The target is an AsnC family transcriptional regulator from Pseudomonadota. The site addressed by a 92-residue minibinder consists mainly of a helical surface and a neighbouring strand.

Target sequence: MLDPAKVGAGLTVFARVWFKTQDAEVTLRFAEAVRRFPEVMECYLTTGECDAVLRIVTADLHSYWRFQADHLTRIPSVLSVKTDVPMETLKRSYELPVR

Starting binder: SNYYPPDEPGYDVITLERNKDGTITMYIYGQEFNVGKPIEELEEPKNDDPDVEIKRKGDVIVMKFKTEKAMADFMNALASGKVDKYFKKKSQ

Predicted structure:
């Protein structure tokens, strides 16, 4: 297993993605495309204003911009992308809340 | 929004817009990034890097970069909130 810091995984961003159309084929093709990108750690179809939210890890913000420009926005189903760059992680937990 | 390359050959351009909530929206080649809160550090340009040119008009800052390295250095400084190389801190 590789240490994220040693392989240039120092930045996590959240990309909000809008699709050109809302049909199931578009969703399937998008899912297939993002599965090929090791930078994409998580991808969720959403019910909010955007169609999908991706958690993406790259070495830094410039590297993310290159990834977005060269790959993410070139997926045919993608209409637009807006990126949220988090300032600092205030909390992270892997424990499920059980009661 | 539809952002196209500027009419100035040999430069990469980043536009920064300060939002009312204190966050920064960065625009690069038509792509939008919502980036942290270095609000006070975006007051007055103090840059001495010859590959970087900074102009401010109100809540909008336009930066021009002669090299991709200069642009990358700024982008990464902005993401970390460490932009004091490019802007003065607001006085006490």
């Amino acid at each position: 297993m590789l240490d994220p810091a040693k392989v240039g995984a120092g930045l996590t961003v959240f990309a909000r993605v809008w699709f050109k159309t809302q049909d199931a084929e578009v969703t399937l093709r998008f899912a297939e495309a993002v599965r090929r990108f090791p930078e994409v750690m998580e991808c969720y179809l959403t019910t909010g204003e955007c169609d999908a939210v991706l958690r993406i890890v790259t070495a830094d913000l410039h590297s993310y911009w290159r990834f977005q420009a060269d790959h993410l926005t070139r997926i045919p189903s993608v209409l637009s992308v807006k990126t949220d760059v988090p300032m600092e992680t205030l909390k992270r937990s892997y424990e499920l809340p059980v009661r | 929004s539809n952002y196209y390359p500027p009419d100035e050959p040999g430069y990469d351009v980043i536009t920064l817009e300060r939002n009312k909530d204190g966050t920064i929206t960065m625009y690069i080649y038509g792509q939008e990034f919502n980036v942290g809160k270095p609000i006070e550090e975006l007051e007055e340009p103090k840059n001495d890097d010859p590959d970087v040119e900074i102009k401010r008009k109100g809540d909008v800052i336009v930066m021009k970069f002669k090299t991709e390295k200069a642009m990358a250095d700024f982008m990464n400084a902005l993401a970390s909130g460490k932009v004091d190389k490019y802007f003065k801190k607001k006085s006490q």

The target's helical surface includes Leu61, His62, Tyr64, Trp65, Arg66 and Gln68, and its strand runs from Val81 to Val85. The binder meets them chiefly through helix 1 and strand 3. All structures and binding changes described here are computational predictions, not experimental observations. Each variant makes a substitution in the template, the best design so far, and is compared with it.

## Variant 1: position 32

What does p.Glu32Arg, a charge reversal in binder strand 3, do?

Result: It is predicted to diminish binding greatly. Glu32 rests against target Lys82 and pairs its backbone with target Thr83. The arginine variant cannot be placed reliably, so its contacts are unknown, but repulsion from the positive Lys82 is a plausible cause.

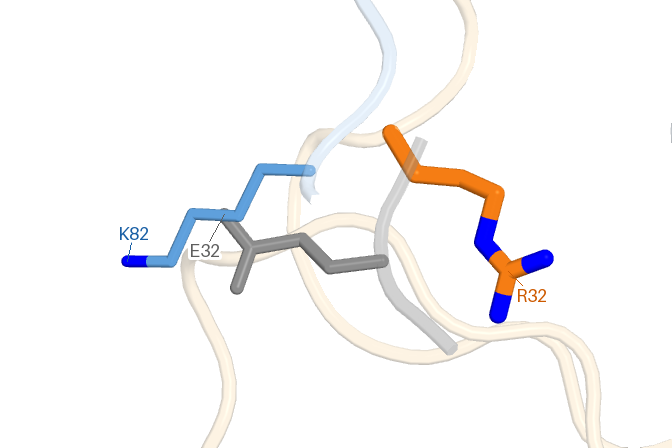
The p.Glu32Arg variant is laid onto the template's pose, with the old side chain gray, the new one orange and target Lys82 blue. Here and below, any dashes link polar atoms that lie close in one sampled model; the text counts only contacts that most of the models share.

## Variant 2: position 32

How does p.Glu32Lys fare at the same place?

Result: It ranks far worse. The model again finds no trustworthy arrangement of the complex. Arginine and lysine differ in shape but share a charge, which suggests that a cation is unwelcome beside target Lys82. Glu32 stays.

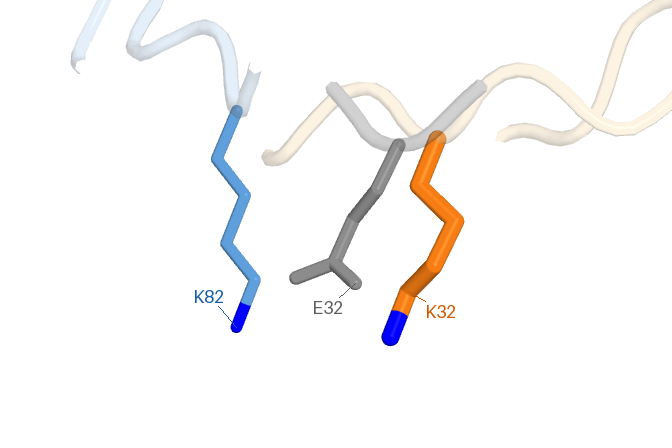
The substitution p.Glu32Lys is shown with target Lys82.

## Variant 3: position 68

What follows from p.Glu68Leu in binder helix 1?

Result: The variant is inferior by the score and is set aside. Glutamate both touches target His62 and hydrogen-bonds to it, whereas leucine can only touch it. New contacts elsewhere, binder Tyr4 against target Ala69 and a hydrogen bond from binder Asn34 to target Asp84, apparently do not compensate.

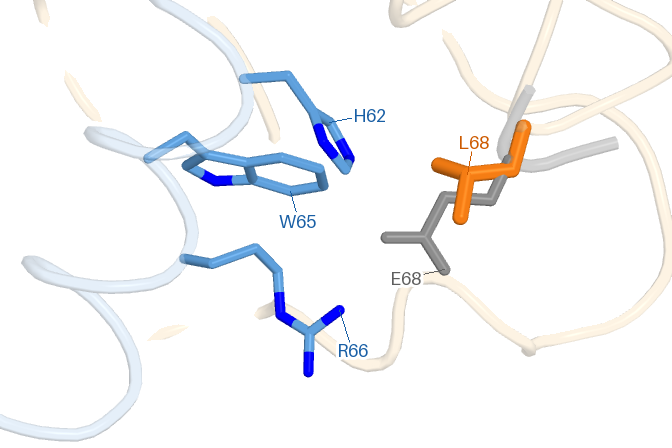
Target His62, Trp65 and Arg66 are drawn around p.Glu68Leu.

## Variant 4: position 80

What is the effect of p.Ser80Lys, which adds a positive charge to binder helix 1?

Result: It is predicted to boost binding, and Lys80 enters the template. Neither serine nor lysine makes lasting contact with the target, so the contacts do not explain the gain.

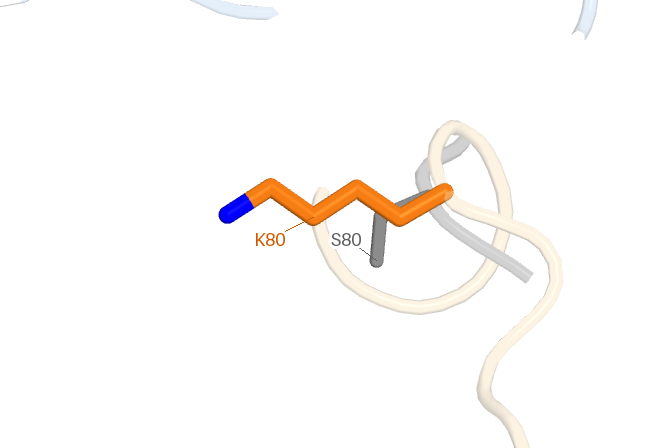
The substitution p.Ser80Lys is shown, with no target residue near enough to draw.

## Variant 5: position 50

How does the design respond to p.Pro50Glu in a binder loop?

Result: It ranks about the same, and Pro50 is retained. Glutamate brings charge and backbone freedom, but neither residue engages the target consistently.

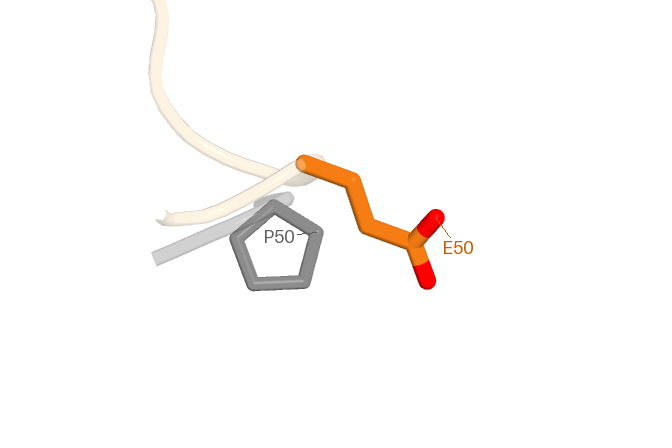
This view of p.Pro50Glu has no target residue in range.

## Variant 6: position 28

What happens with p.Ile28Thr in binder strand 2?

Result: The variant is expected to be a weaker binder and is dropped. Isoleucine lies against target Trp65, while threonine only grazes it. A polar hydroxyl is probably a poor replacement for hydrocarbon next to the indole ring.

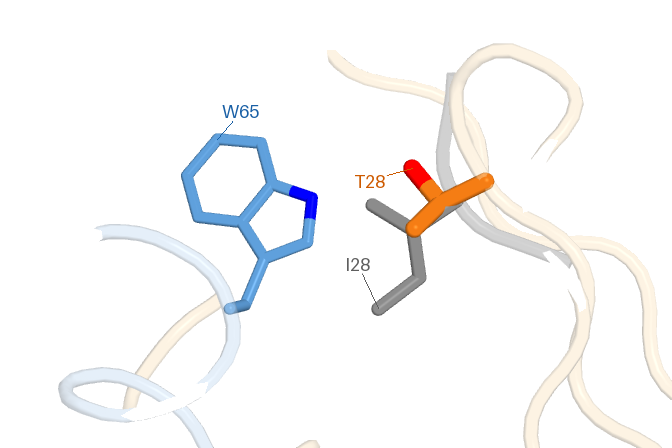
The substitution p.Ile28Thr is shown beside target Trp65.

## Variant 7: position 47

What does p.Asn47Asp, exchanging an amide for an acid in a binder loop, do?

Result: Predicted binding is essentially unchanged, so the template keeps Asn47. The position has no regular partner on the target before or after, which may be why the added charge matters little.

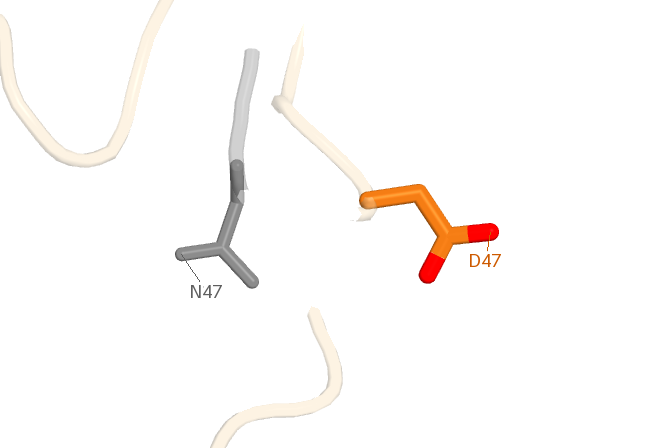
The substitution p.Asn47Asp appears without target residues, none being close enough.

## Variant 8: position 28

How does p.Ile28Val, which shortens this strand 2 side chain by a carbon, compare?

Result: It is superior by the score and becomes the template. Valine sits against target Trp65 as isoleucine does. Because threonine is similar in size to valine yet ranks worse, nonpolar character seems to matter here. The contacts do not reveal why valine outdoes isoleucine.

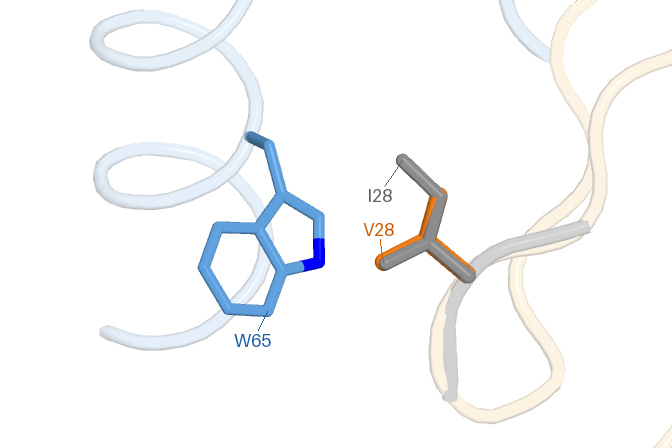
Target Trp65 is drawn next to p.Ile28Val.

## Variant 9: position 68

What does p.Glu68Leu do now that the template carries Val28 and Lys80?

Result: It ranks far worse, and Glu68 stays. In this template the glutamate forms a salt bridge with target Arg66, besides touching and hydrogen-bonding to target His62. Leucine holds no stable contact at all. This more complete loss may explain why the same substitution costs more than it does in the starting design.

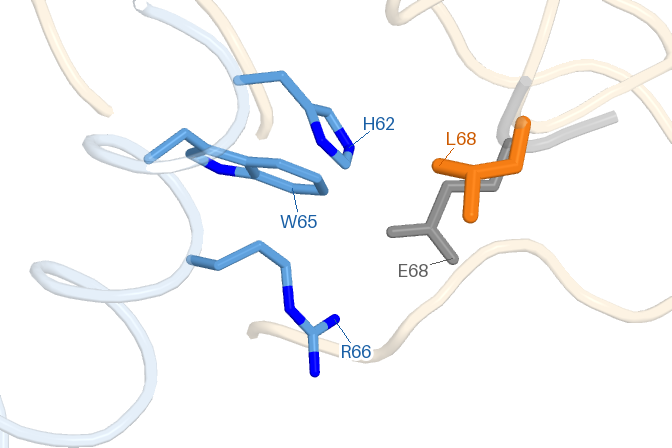
The substitution p.Glu68Leu is shown with target His62, Trp65 and Arg66.

## Variant 10: position 31

What comes of p.Gln31Val in binder strand 3?

Result: The variant is expected to be a much weaker binder and is discarded. Glutamine extends to target Gln68, lying against it and forming a hydrogen bond. Valine touches target Trp65 instead. The short, branched side chain probably lacks the reach to engage Gln68.

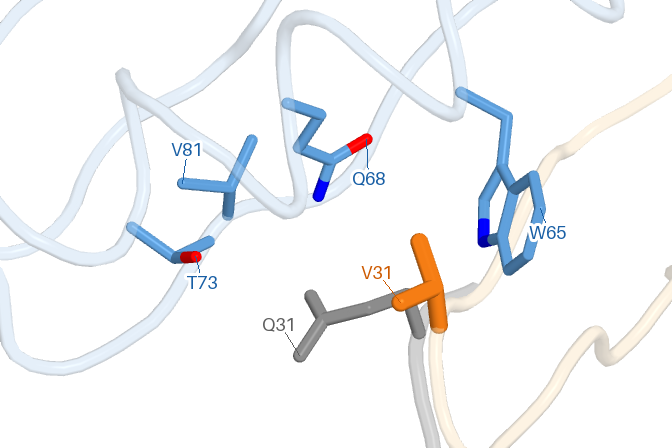
Target Trp65, Gln68, Thr73 and Val81 surround p.Gln31Val.

## Variant 11: position 35

How does p.Val35Phe, farther along binder strand 3, fare?

Result: It is predicted to boost binding, and Phe35 is carried forward. Valine contacts only target Val85, while phenylalanine also reaches target Leu61 and Met87. The larger ring likely buries more of this hydrophobic patch, which spans helix, strand and loop.

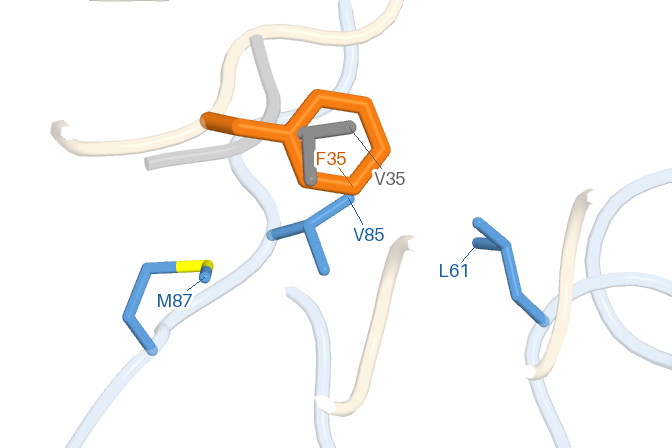
The substitution p.Val35Phe is shown with target Leu61, Val85 and Met87.

## Variant 12: position 5

What is the effect of p.Pro5Glu, in the loop near the binder's amino terminus?

Result: The variant is comparable by the score, and Pro5 remains. Neither side chain settles against the target, consistent with a position that contributes little to the interface.

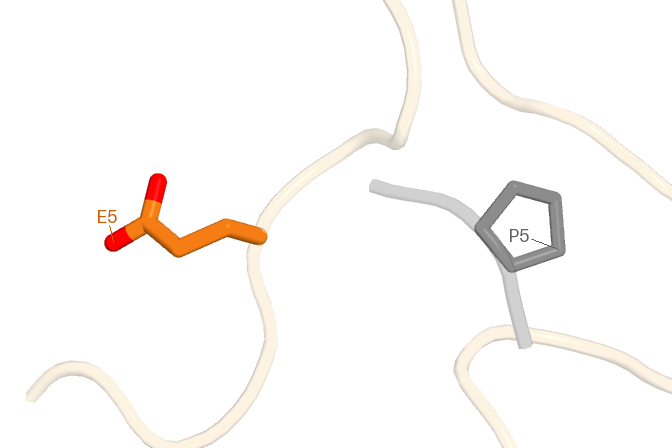
For p.Pro5Glu, the old binder is laid onto the new pose, with no target residue close enough to draw.

## Variant 13: position 23

What follows from p.Thr23Lys in binder strand 2?

Result: It ranks about level with the template and is not adopted. Both residues lack a persistent target contact. Set beside the gain from Lys80, this suggests that adding positive charge just anywhere is not enough.

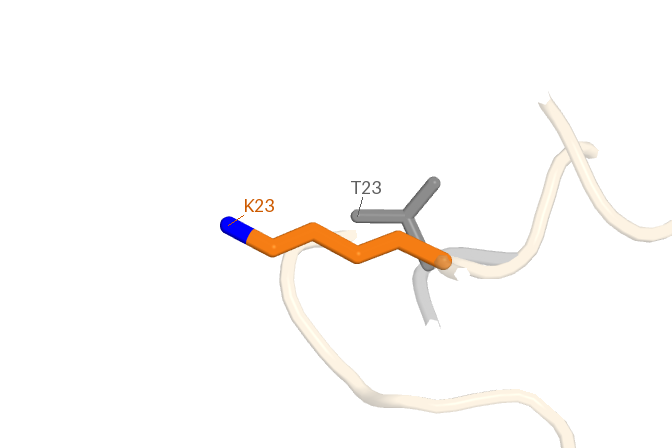
The substitution p.Thr23Lys is shown with no target residue nearby.

## Variant 14: position 33

How does the design respond to p.Phe33Ala in binder strand 3?

Result: The substitution is predicted to diminish binding sharply, so Phe33 stays. Its ring nestles among target Leu61, Tyr64, Trp65, Thr83 and Val85. Alanine maintains none of these contacts, and the binder docks differently. The ring therefore appears to anchor the binder between the target's helix and strand.

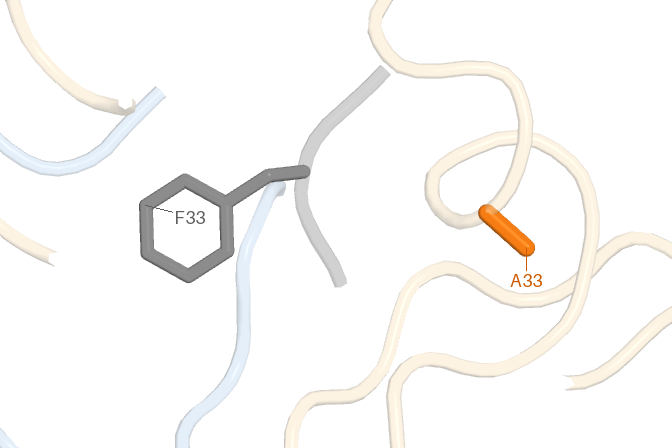
For p.Phe33Ala, the old binder is laid onto the new pose, where no target residue is near enough to draw.

## Variant 15: position 32

What happens with p.Glu32Ala, which makes this strand 3 residue small and neutral?

Result: It ranks worse and is not kept. The backbone hydrogen bond to target Thr83 survives, but the packing and salt bridge that Glu32 makes with target Lys82 in this template are lost. Binder Ile39 gains a contact with target Met87. The penalty is milder than with arginine or lysine, as expected if alanine removes an attraction without adding repulsion.

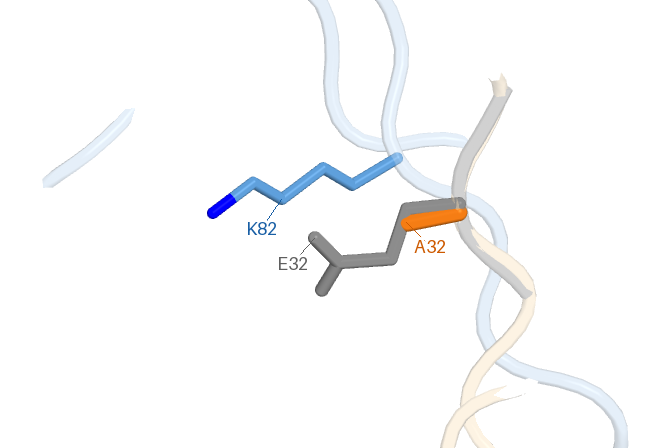
Target Lys82 is drawn beside p.Glu32Ala.

## Variant 16: position 31

What does p.Gln31Phe, placing another aromatic ring on binder strand 3, do?

Result: The variant is expected to bind about as well, and the template retains Gln31. Phenylalanine gives up the hydrogen bond to target Gln68 but still lies against it, and also meets target Trp65, Ala69 and Thr73. Broader packing seems to offset the lost bond, a trade that the shorter valine apparently cannot make.

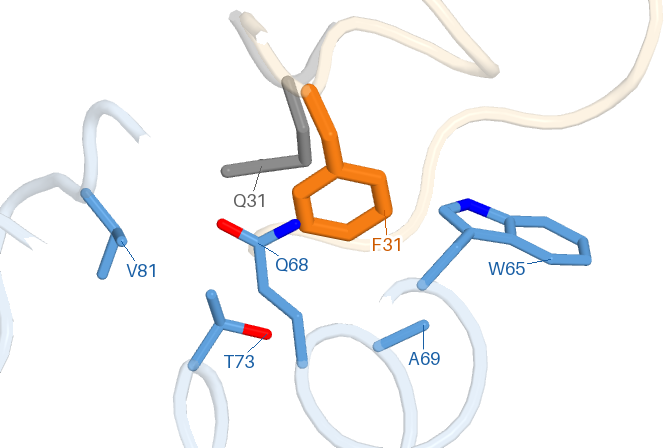
The substitution p.Gln31Phe is shown among target Trp65, Gln68, Ala69, Thr73 and Val81.

## Variant 17: position 76

How does p.Asn76Gln, lengthening an amide side chain in binder helix 1, compare?

Result: It is inferior by the score, so Asn76 stays. Asparagine fits against target Asp60 and hydrogen-bonds both to it and to the backbone of target Leu61 and His62. Glutamine merely brushes Asp60 and Leu61. The extra methylene probably moves the amide out of alignment with backbone groups that have little freedom to follow.

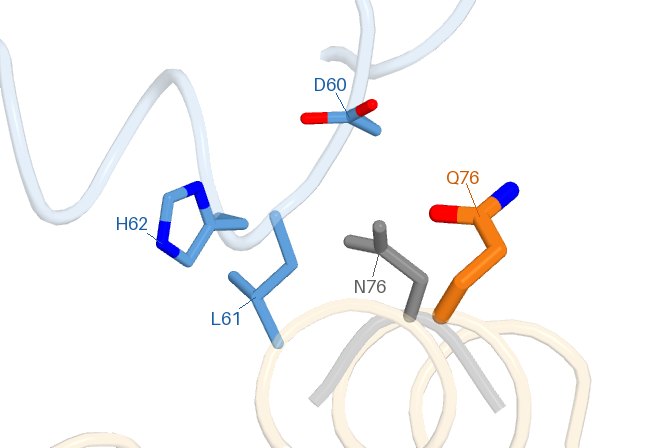
Target Asp60, Leu61 and His62 are drawn around p.Asn76Gln.

## Variant 18: position 68

What comes of p.Glu68Asp, shortening an acidic side chain in binder helix 1?

Result: It ranks about the same, and Glu68 is retained. Aspartate keeps the hydrogen bond to target His62 but loses the packing against it and the salt bridge with target Arg66. Taken with the leucine variants, this suggests that an acidic group able to bond to His62 matters more than the salt bridge itself.

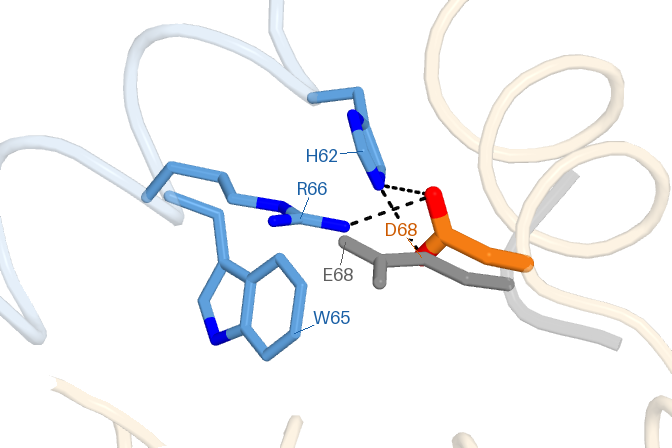
The substitution p.Glu68Asp appears with target His62, Trp65 and Arg66.

## The final design and its interface

The best design carries p.Ile28Val + p.Val35Phe + p.Ser80Lys. It ranks far better than the start, and its interface is modelled with confidence.

Final binder: SNYYPPDEPGYDVITLERNKDGTITMYVYGQEFNFGKPIEELEEPKNDDPDVEIKRKGDVIVMKFKTEKAMADFMNALAKGKVDKYFKKKSQ

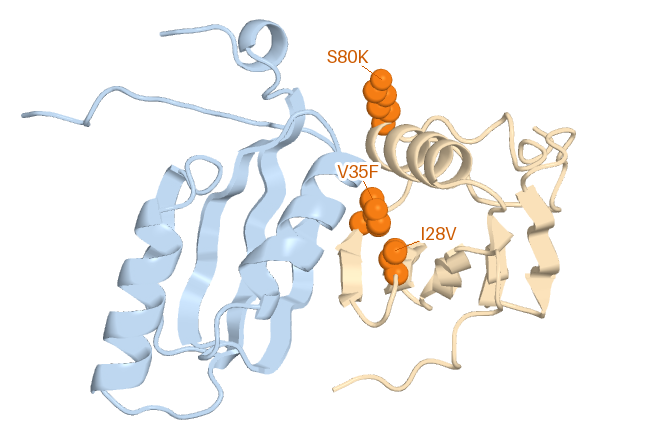
The whole final complex shows the target in pale blue, the binder in pale orange and the side chains that differ from the start as orange spheres.

The predictions favor a binder strand that pairs with the backbone of target Thr83 and Val85, here through Glu32 and Asn34, alongside a hydrophobic core. That core has aromatic rings at binder position 33, between the target's helix and strand, and at 35, over target Leu61, Val85 and Met87. Target Trp65 is best served by a nonpolar residue at 28, with valine leading those tried. Binder Tyr29, Met71, Ala72, Met75 and Ala79 also cover the helical surface, though no variant tests them.

Around this core, the predictions favor glutamate at binder position 32 facing target Lys82, either acid at 68 for target His62, and asparagine at 76 for target Asp60 and the adjoining backbone. Position 31 suits a side chain that reaches target Gln68, whether glutamine or phenylalanine. Lysine at 80 helps for reasons the contacts leave open, while the other substitutions outside the interface make little difference. By these predictions, the choices to avoid in the binder are removing or reversing the charge at 32, losing the ring at 33, threonine at 28, valine at 31, leucine at 68 and a longer amide at 76.